What a nanobody needs to grip an XRE-family HTH regulator

The residue to look at first on this target is a tryptophan in a loop, a big aromatic side chain flanked by glycine and serine. The target is a transcriptional regulator with an XRE-family helix-turn-helix domain, from Planctomycetota, and the binder is a nanobody. Every structure and every gain, loss or tie below is a computational estimate, not a measurement.

Target sequence: MKQVDVKAKFGQRLRDIRNQMGWSQEHLAAVVGLDRSYVGGVERGERNISIENICKLAEALEINPAVLFEQWGT
Starting nanobody: QVQLQESGGGLVQAGGSLRLSCAASGSLSRYNSAGWYRQAPGKEREFVATILRRGKTGYADSVKGRFTISRDNAKNTVYLQMNSLKPEDTAVYYCAVLDLRSPYTLEIRHYWGQGTQVTVSS

A model of the two together, with the target as the first chain:
Amino acid sequence: MKQVDVKAKFGQRLRDIRNQMGWSQEHLAAVVGLDRSYVGGVERGERNISIENICKLAEALEINPAVLFEQWGT
Amino acid sequence: QVQLQESGGGLVQAGGSLRLSCAASGSLSRYNSAGWYRQAPGKEREFVATILRRGKTGYADSVKGRFTISRDNAKNTVYLQMNSLKPEDTAVYYCAVLDLRSPYTLEIRHYWGQGTQVTVSS
Repeated sequence: MKQVDVKAKFGQRLRDIRNQMGWSQEHLAAVVGLDRSYVGGVERGERNISIENICKLAEALEINPAVLFEQWGT
Repeated sequence: QVQLQESGGGLVQAGGSLRLSCAASGSLSRYNSAGWYRQAPGKEREFVATILRRGKTGYADSVKGRFTISRDNAKNTVYLQMNSLKPEDTAVYYCAVLDLRSPYTLEIRHYWGQGTQVTVSS
């Protein structure tokens, strides 16, 4: 596909940020209040994450939500 | 930078309790989170519990309902109350804090304690 797979790009970005914080998927899931399997699915690009859950992720990570959308083309 | 010192580990029988303390050399309130991790011999270090700056807590499934994390900012100390201990809880327990300098950039620092041994006999 010539278009960016936005679920895959978001998932990889989330994984990269989580790894930089030294958090496991279990750790992130626990803080956000989401299932570990759901977090894993989001990171693999298998889920179309809601804006509410994006904001919950950003709050748990203490980042601006925009950070989750950076570096997708690089 | 900040130095973290864990204490309160030891040998305890299954079903017993221990309270771990993590004393910080500086203000804990500047850090995004403080948490506890553990590493058993031959295994990777795993998440146990975390407390965020604003007080929200999170726990690994294996300890939920048995362990309680808390923080005393006046004493710059993080605690882990461990109840109903099991032999599989045997590990070195580490305290760590996360320093994210800005919500707009990923400038991240991690600070770790040296660990305290917890041994749970059957």

Numbering runs sequentially along each chain as shown, so it won't match the usual antibody schemes. The tryptophan is Trp23. Around it the site mixes greasy residues (Ile17, Met21, Ala30, Val31, Ile63, Val67) with polar or acidic ones (Gln20, Glu26, His27, Glu62, Asn64). In the starting model, the binder's CDR3 does most of the work: Leu98 covers Met21 and Trp23, Leu106 sits on Ile17 and Val67, and Ile108 lies against Gln20 and Met21. In CDR2, the side chain of Lys56 H-bonds to the backbone of Val31.

Trial 1 combines S33E in CDR1 with G58A in CDR2. Ser33 only grazes the target's Trp23, and Gly58 does little more at Ala30. After S33E and G58A, the binder is predicted to show a gain in affinity over the starting design, so both are carried forward. Glu33 now H-bonds to Trp23 and His27 and lies against Trp23, while Ala58 touches Ala30 and Val31. A longer, acidic side chain plausibly suits the polar edges of Trp23 and His27, but the pair was tested together, so neither substitution can claim the gain.

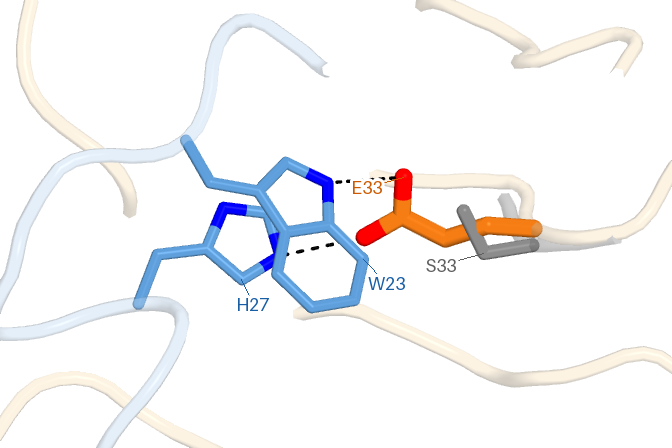
S33E in close-up, with the old side chain in gray, the new one in orange and the target's Trp23 and His27 in blue. Dashes in these pictures mark polar contacts in a single prediction; the description keeps to bonds found in a majority of the models.

Trial 2 is L100K in CDR3. Leu100 rests against the target's Glu62, a greasy side chain beside an acid. L100K appears to boost binding in the prediction, and it joins the working design. The Lys100 side chain H-bonds to the backbone of Glu62. The likely reason is charge: a positive group is better company for Glu62 than leucine is.

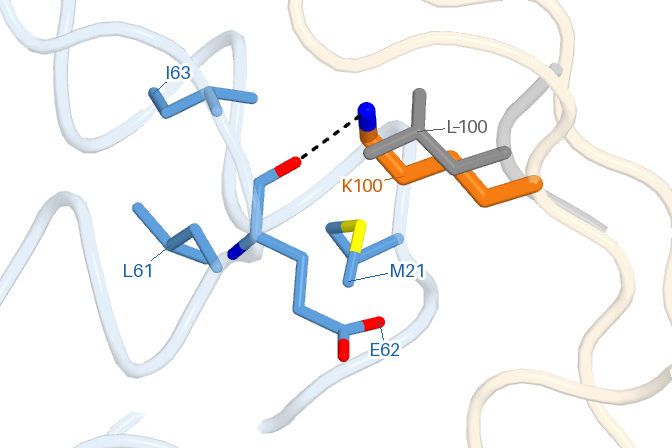
L100K in close-up, with the target's Met21, Leu61, Glu62 and Ile63.

Trial 3 pairs two CDR2 substitutions, L52W and Y59M. Leu52 has only light contact with Val31, and Tyr59 only light contact with Ala30. The predicted change in binding is a large decrease, and the working design stays put. Yet Trp52 gains contacts, reaching Trp23, Val31 and Glu62, while Met59 still just brushes Ala30. The contacts don't explain the loss, which is a useful warning against counting them.

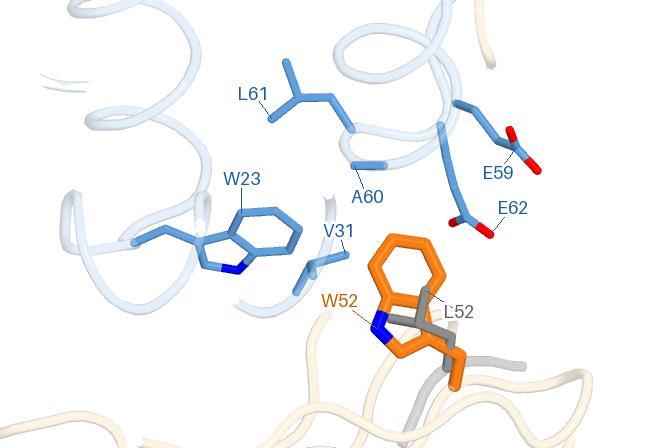
L52W in close-up, with the target's Trp23, Val31, Glu59, Ala60, Leu61 and Glu62.

Trial 4 is L52V with A58G. Leu52 still touches Val31 only lightly, and Ala58 covers Ala30 and Val31. Benchmarked against the working design, this variant ranks lower for predicted binding and is dropped. Val52 does settle against Val31, and the binder's Arg54 picks up a salt bridge with the target's Glu59, but Gly58 is back to grazing Ala30 and His110 no longer rests on Met21. Glycine has no side chain to cover that greasy patch, which may be the cost, though L52V could share the blame.

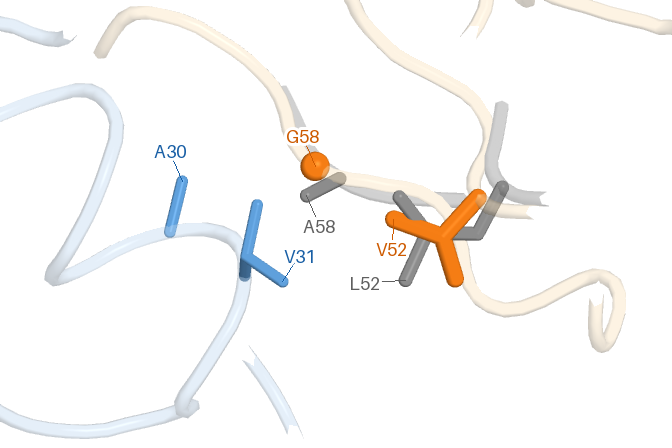
A58G and L52V in close-up, with the target's Ala30 and Val31.

Trial 5 changes CDR3 twice, L98F and Y104D. Leu98 sits on Met21, and Tyr104 lies against Asn64. After these two, the binder is predicted to show a large loss in affinity relative to the working design, which is kept. Phe98 still covers Met21. Asp104 H-bonds to Asn64 but no longer lies against it, and Lys100 loses its H-bond to the Glu62 backbone. Swapping a broad aromatic ring for a small charged group is a plausible cause, but the two substitutions aren't separated.

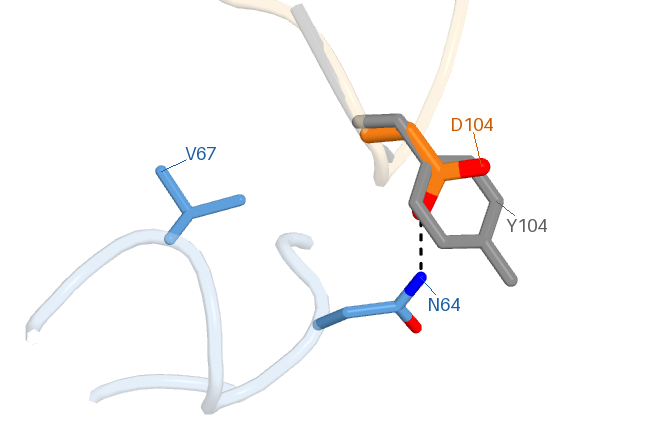
Y104D in close-up, with the target's Asn64 and Val67.

Trial 6 is L52Y alone, again replacing the leucine that lightly touches Val31. L52Y appears to compromise predicted binding badly, so Leu52 remains. Tyr52 reaches Trp23 and Val31 and H-bonds to His27, but Glu33 loses its own H-bond to His27. One reading is that the newcomer competes with Glu33 for the same polar partner.

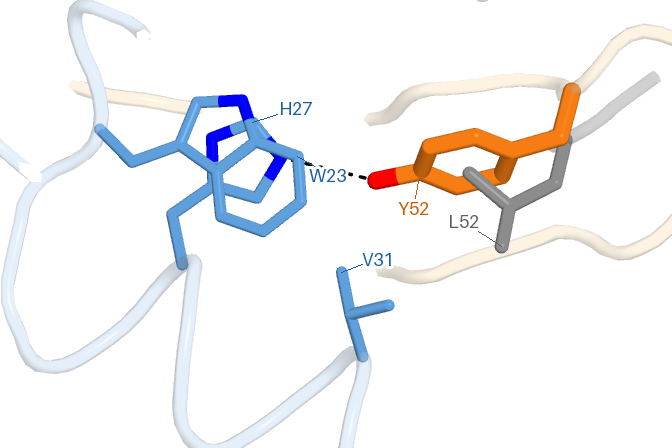
L52Y in close-up, with the target's Trp23, His27 and Val31.

Trial 7 is L98W. In the working design, Leu98 sits on Met21 alone. The predicted change in binding is an increase, and Trp98 is carried forward. Its side chain H-bonds to the Met21 backbone and also covers Trp23 and His27. The framework residue Tyr37 also gains H-bonds to His27 and to the Ser24 backbone, while Lys100 gives up its H-bond at Glu62. A large aromatic side chain probably suits the aromatic pair of Trp23 and His27 better than leucine does.

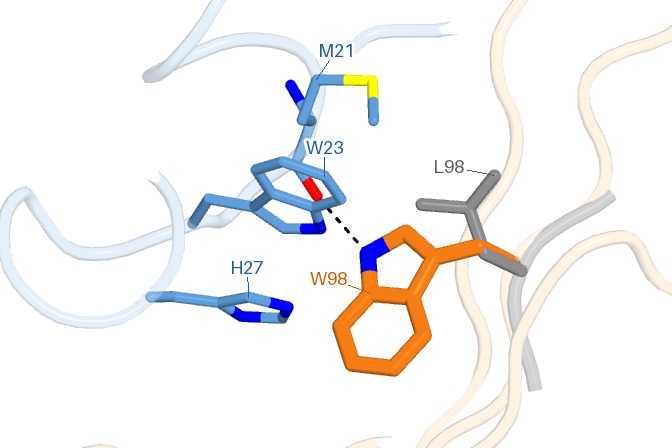
L98W in close-up, with the target's Met21, Trp23 and His27.

Trial 8 puts the leucine back with W98L and adds R109K. Trp98 has the contacts just described, while Arg109 has no steady contact with the target. Benchmarked against the working design, this variant ranks lower for predicted binding, and Trp98 stays. Leu98 returns to Met21 only, and Tyr37 loses both of its new H-bonds. Lys109 touches nothing steadily either, so the lost aromatic surface at 98 is the likelier reason.

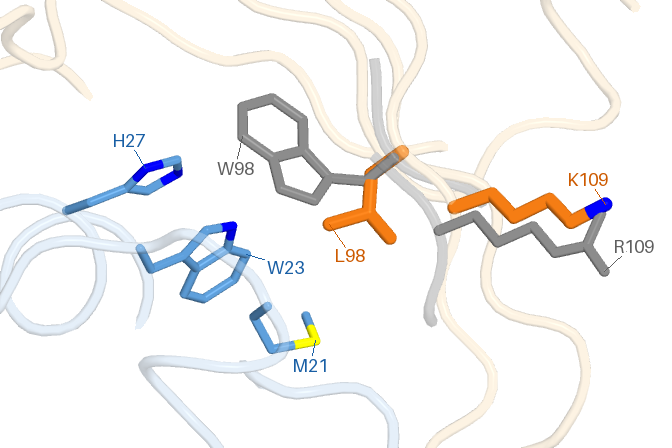
W98L and R109K in close-up, with the target's Met21, Trp23 and His27.

Trial 9 is K100N. Lys100 now lies along Glu62 and Ile63. After K100N, the binder is predicted to show a loss in affinity relative to the working design, so the lysine is kept. Asn100 only skims Leu61, Glu62 and Ile63. Asparagine is shorter and carries no positive charge to set against Glu62, which fits the drop.

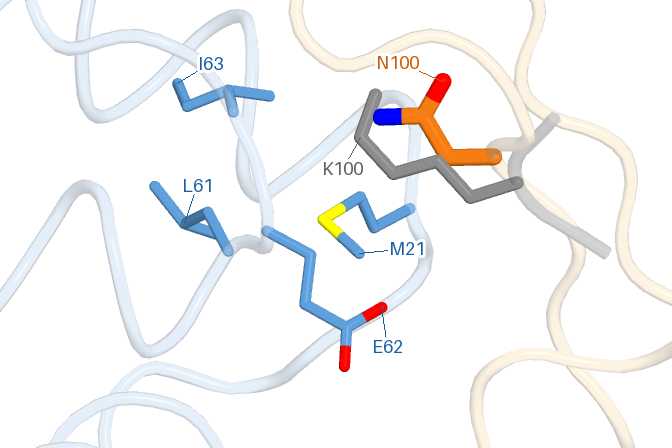
K100N in close-up, with the target's Met21, Leu61, Glu62 and Ile63.

Trial 10 is K56Y in CDR2, at the lysine whose side chain H-bonds to the Val31 backbone. K56Y appears to compromise predicted binding heavily, and Lys56 stays. Tyr56 finds no steady contact, and His110 loses its H-bond to the Gln20 backbone and its hold on Met21. Losing the Val31 H-bond is the simplest explanation.

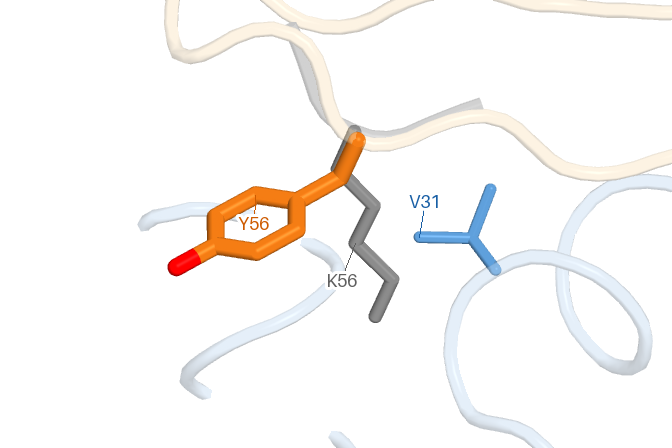
K56Y in close-up, with the target's Val31.

Trial 11 is K100D, at the same lysine beside Glu62 and Ile63. The predicted change in binding is a large decrease, and the substitution is rejected. The model gives no trustworthy placement of the two partners here, so there are no new contacts to read. Still, putting an acid next to the acidic Glu62 should be repulsive, and that is the probable cause.

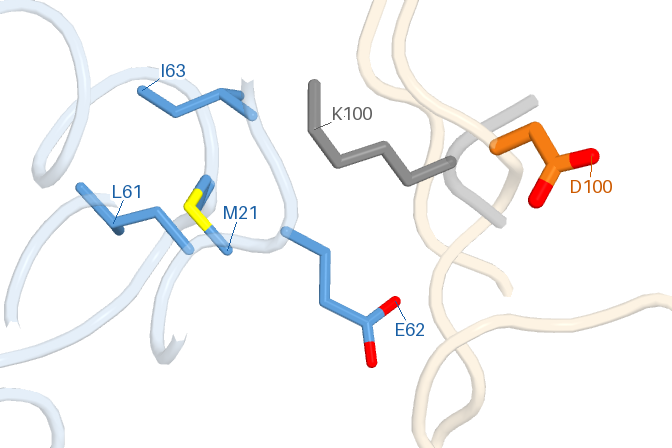
K100D in close-up, with the target's Met21, Leu61, Glu62 and Ile63.

Trial 12 is I108R in CDR3. Ile108 is pressed against Met21. Benchmarked against the working design, I108R ranks far lower for predicted binding, so the isoleucine remains. Arg108 hardly meets Met21, and His110 loses its H-bond to the Gln20 backbone. A charged side chain is likely a poor replacement for a greasy one against methionine.

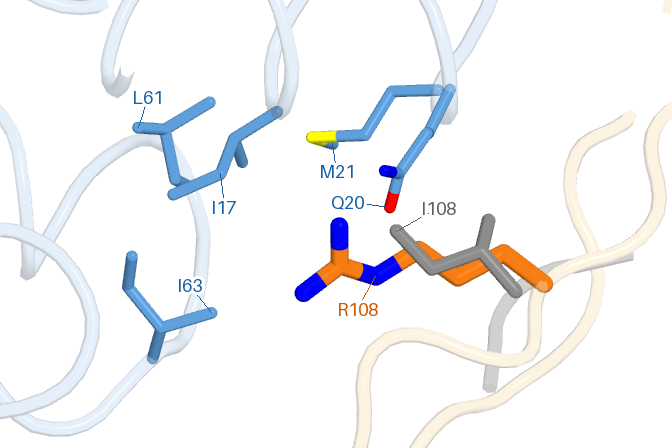
I108R in close-up, with the target's Ile17, Gln20, Met21, Leu61 and Ile63.

Trial 13 brings back L52Y, this time with D99L beside Trp98. Leu52 still touches Val31 only lightly, and Asp99 has no steady contact with the target. After L52Y and D99L, the binder is predicted to show a gain in affinity over the working design, and both are carried forward. Tyr52 now lies against Val31 and Glu62, and its side chain H-bonds to the Ala60 backbone, a different set of partners from trial 6. Leu99 still touches nothing steadily. Tyrosine can serve greasy and polar neighbors at once, but whether D99L, Trp98 or both make it welcome here is not resolved.

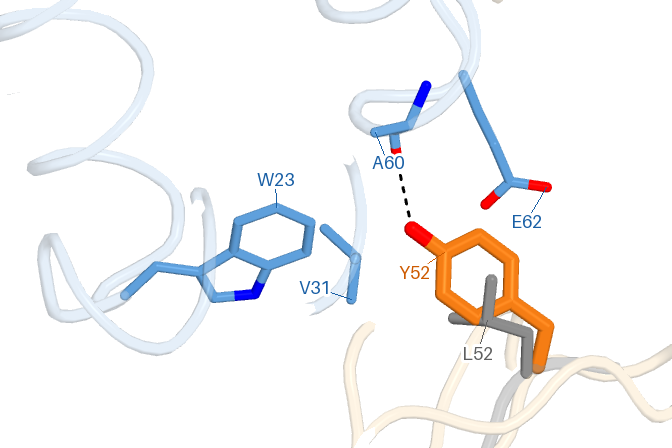
L52Y in close-up, with the target's Trp23, Val31, Ala60 and Glu62.

Trial 14 is Y59K, at the CDR2 tyrosine that just brushes Ala30. Y59K appears to be neutral for predicted binding, and the working design keeps its tyrosine. Lys59 brushes Ala30 in the same way. With so little contact before or after, a flat result is no surprise.

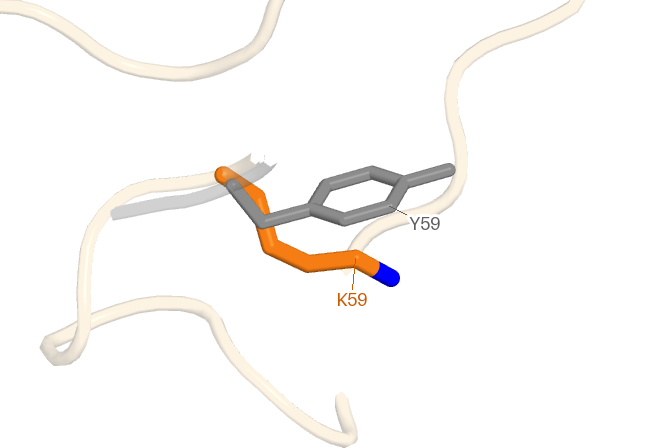
Y59K in close-up, where no target residue is close enough to be drawn.

Trial 15 reverts two positions, E33S and W98L. Glu33 H-bonds to Trp23 and His27, and Trp98 covers Met21, Trp23 and His27. The predicted change in binding is a large decrease, and both residues stay. Ser33 has no steady contact, Leu98 keeps only Met21, and Tyr37 again loses its H-bonds to His27 and the Ser24 backbone. Together the reversions strip away most of the grip on Trp23 and His27, the likely reason, though the share owed to each is unknown.

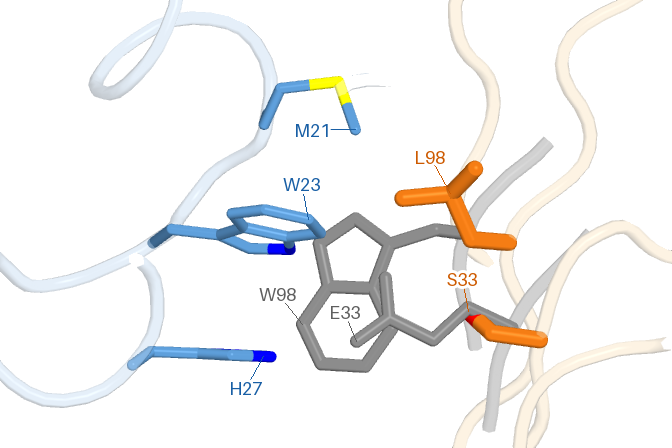
W98L and E33S in close-up, with the target's Met21, Trp23 and His27.

Trial 16 is Y52M with K56W. Tyr52 holds Val31, Glu62 and the Ala60 backbone, and Lys56 H-bonds to the Val31 backbone. Benchmarked against the working design, this variant ranks lower for predicted binding and is set aside. Met52 keeps only Glu62, and Trp56 lies on Val31 without the H-bond. Both substitutions trade polar contacts for greasy bulk, a plausible cause that can't be pinned on either one.

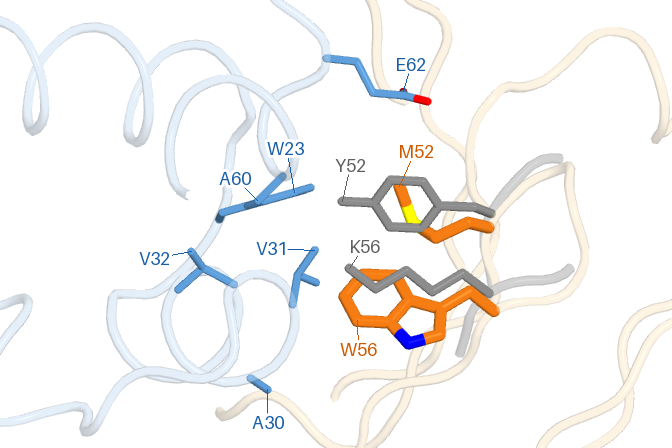
Y52M and K56W in close-up, with the target's Trp23, Ala30, Val31, Val32, Ala60 and Glu62.

The best design is therefore the one from trial 13, which carries S33E, L52Y, G58A, L98W, D99L and L100K. It is predicted to bind far better than the start.

Final nanobody: QVQLQESGGGLVQAGGSLRLSCAASGSLSRYNEAGWYRQAPGKEREFVATIYRRGKTAYADSVKGRFTISRDNAKNTVYLQMNSLKPEDTAVYYCAVWLKRSPYTLEIRHYWGQGTQVTVSS

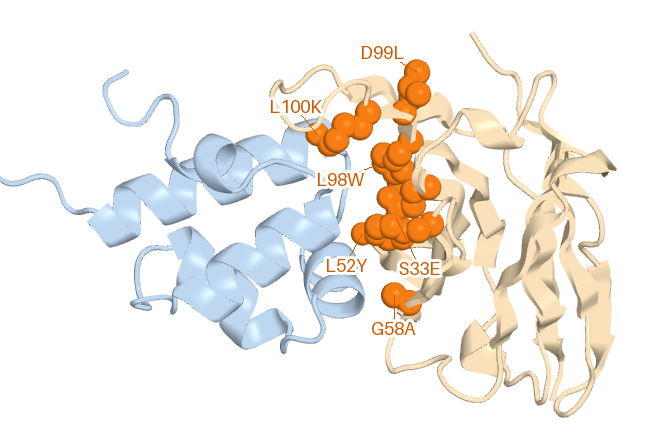
The whole final complex, target in pale blue and binder in pale orange, with the side chains that differ from the start as orange spheres.

So what does this target want from a binder? The predictions favor a large aromatic at 98 to cover Trp23 and His27, with tryptophan ahead of leucine. They favor a positive side chain at 100 beside Glu62, where asparagine does worse and aspartate much worse. At 56 they favor lysine, whose H-bond to the Val31 backbone neither aromatic replacement keeps. At 108 they favor a greasy side chain against Met21, not a charged one. Glutamate at 33 and alanine at 58 look helpful, but each was only ever tested with a partner, as was the loss of the tyrosine at 104. Position 52 depends on its surroundings: tyrosine hurts in one background and is part of a gain in another, so retest it whenever its neighbors change. Position 59 seems free to vary, at least to lysine. Above all, avoid acids next to Glu62, and don't assume that more contacts will mean a better predicted affinity.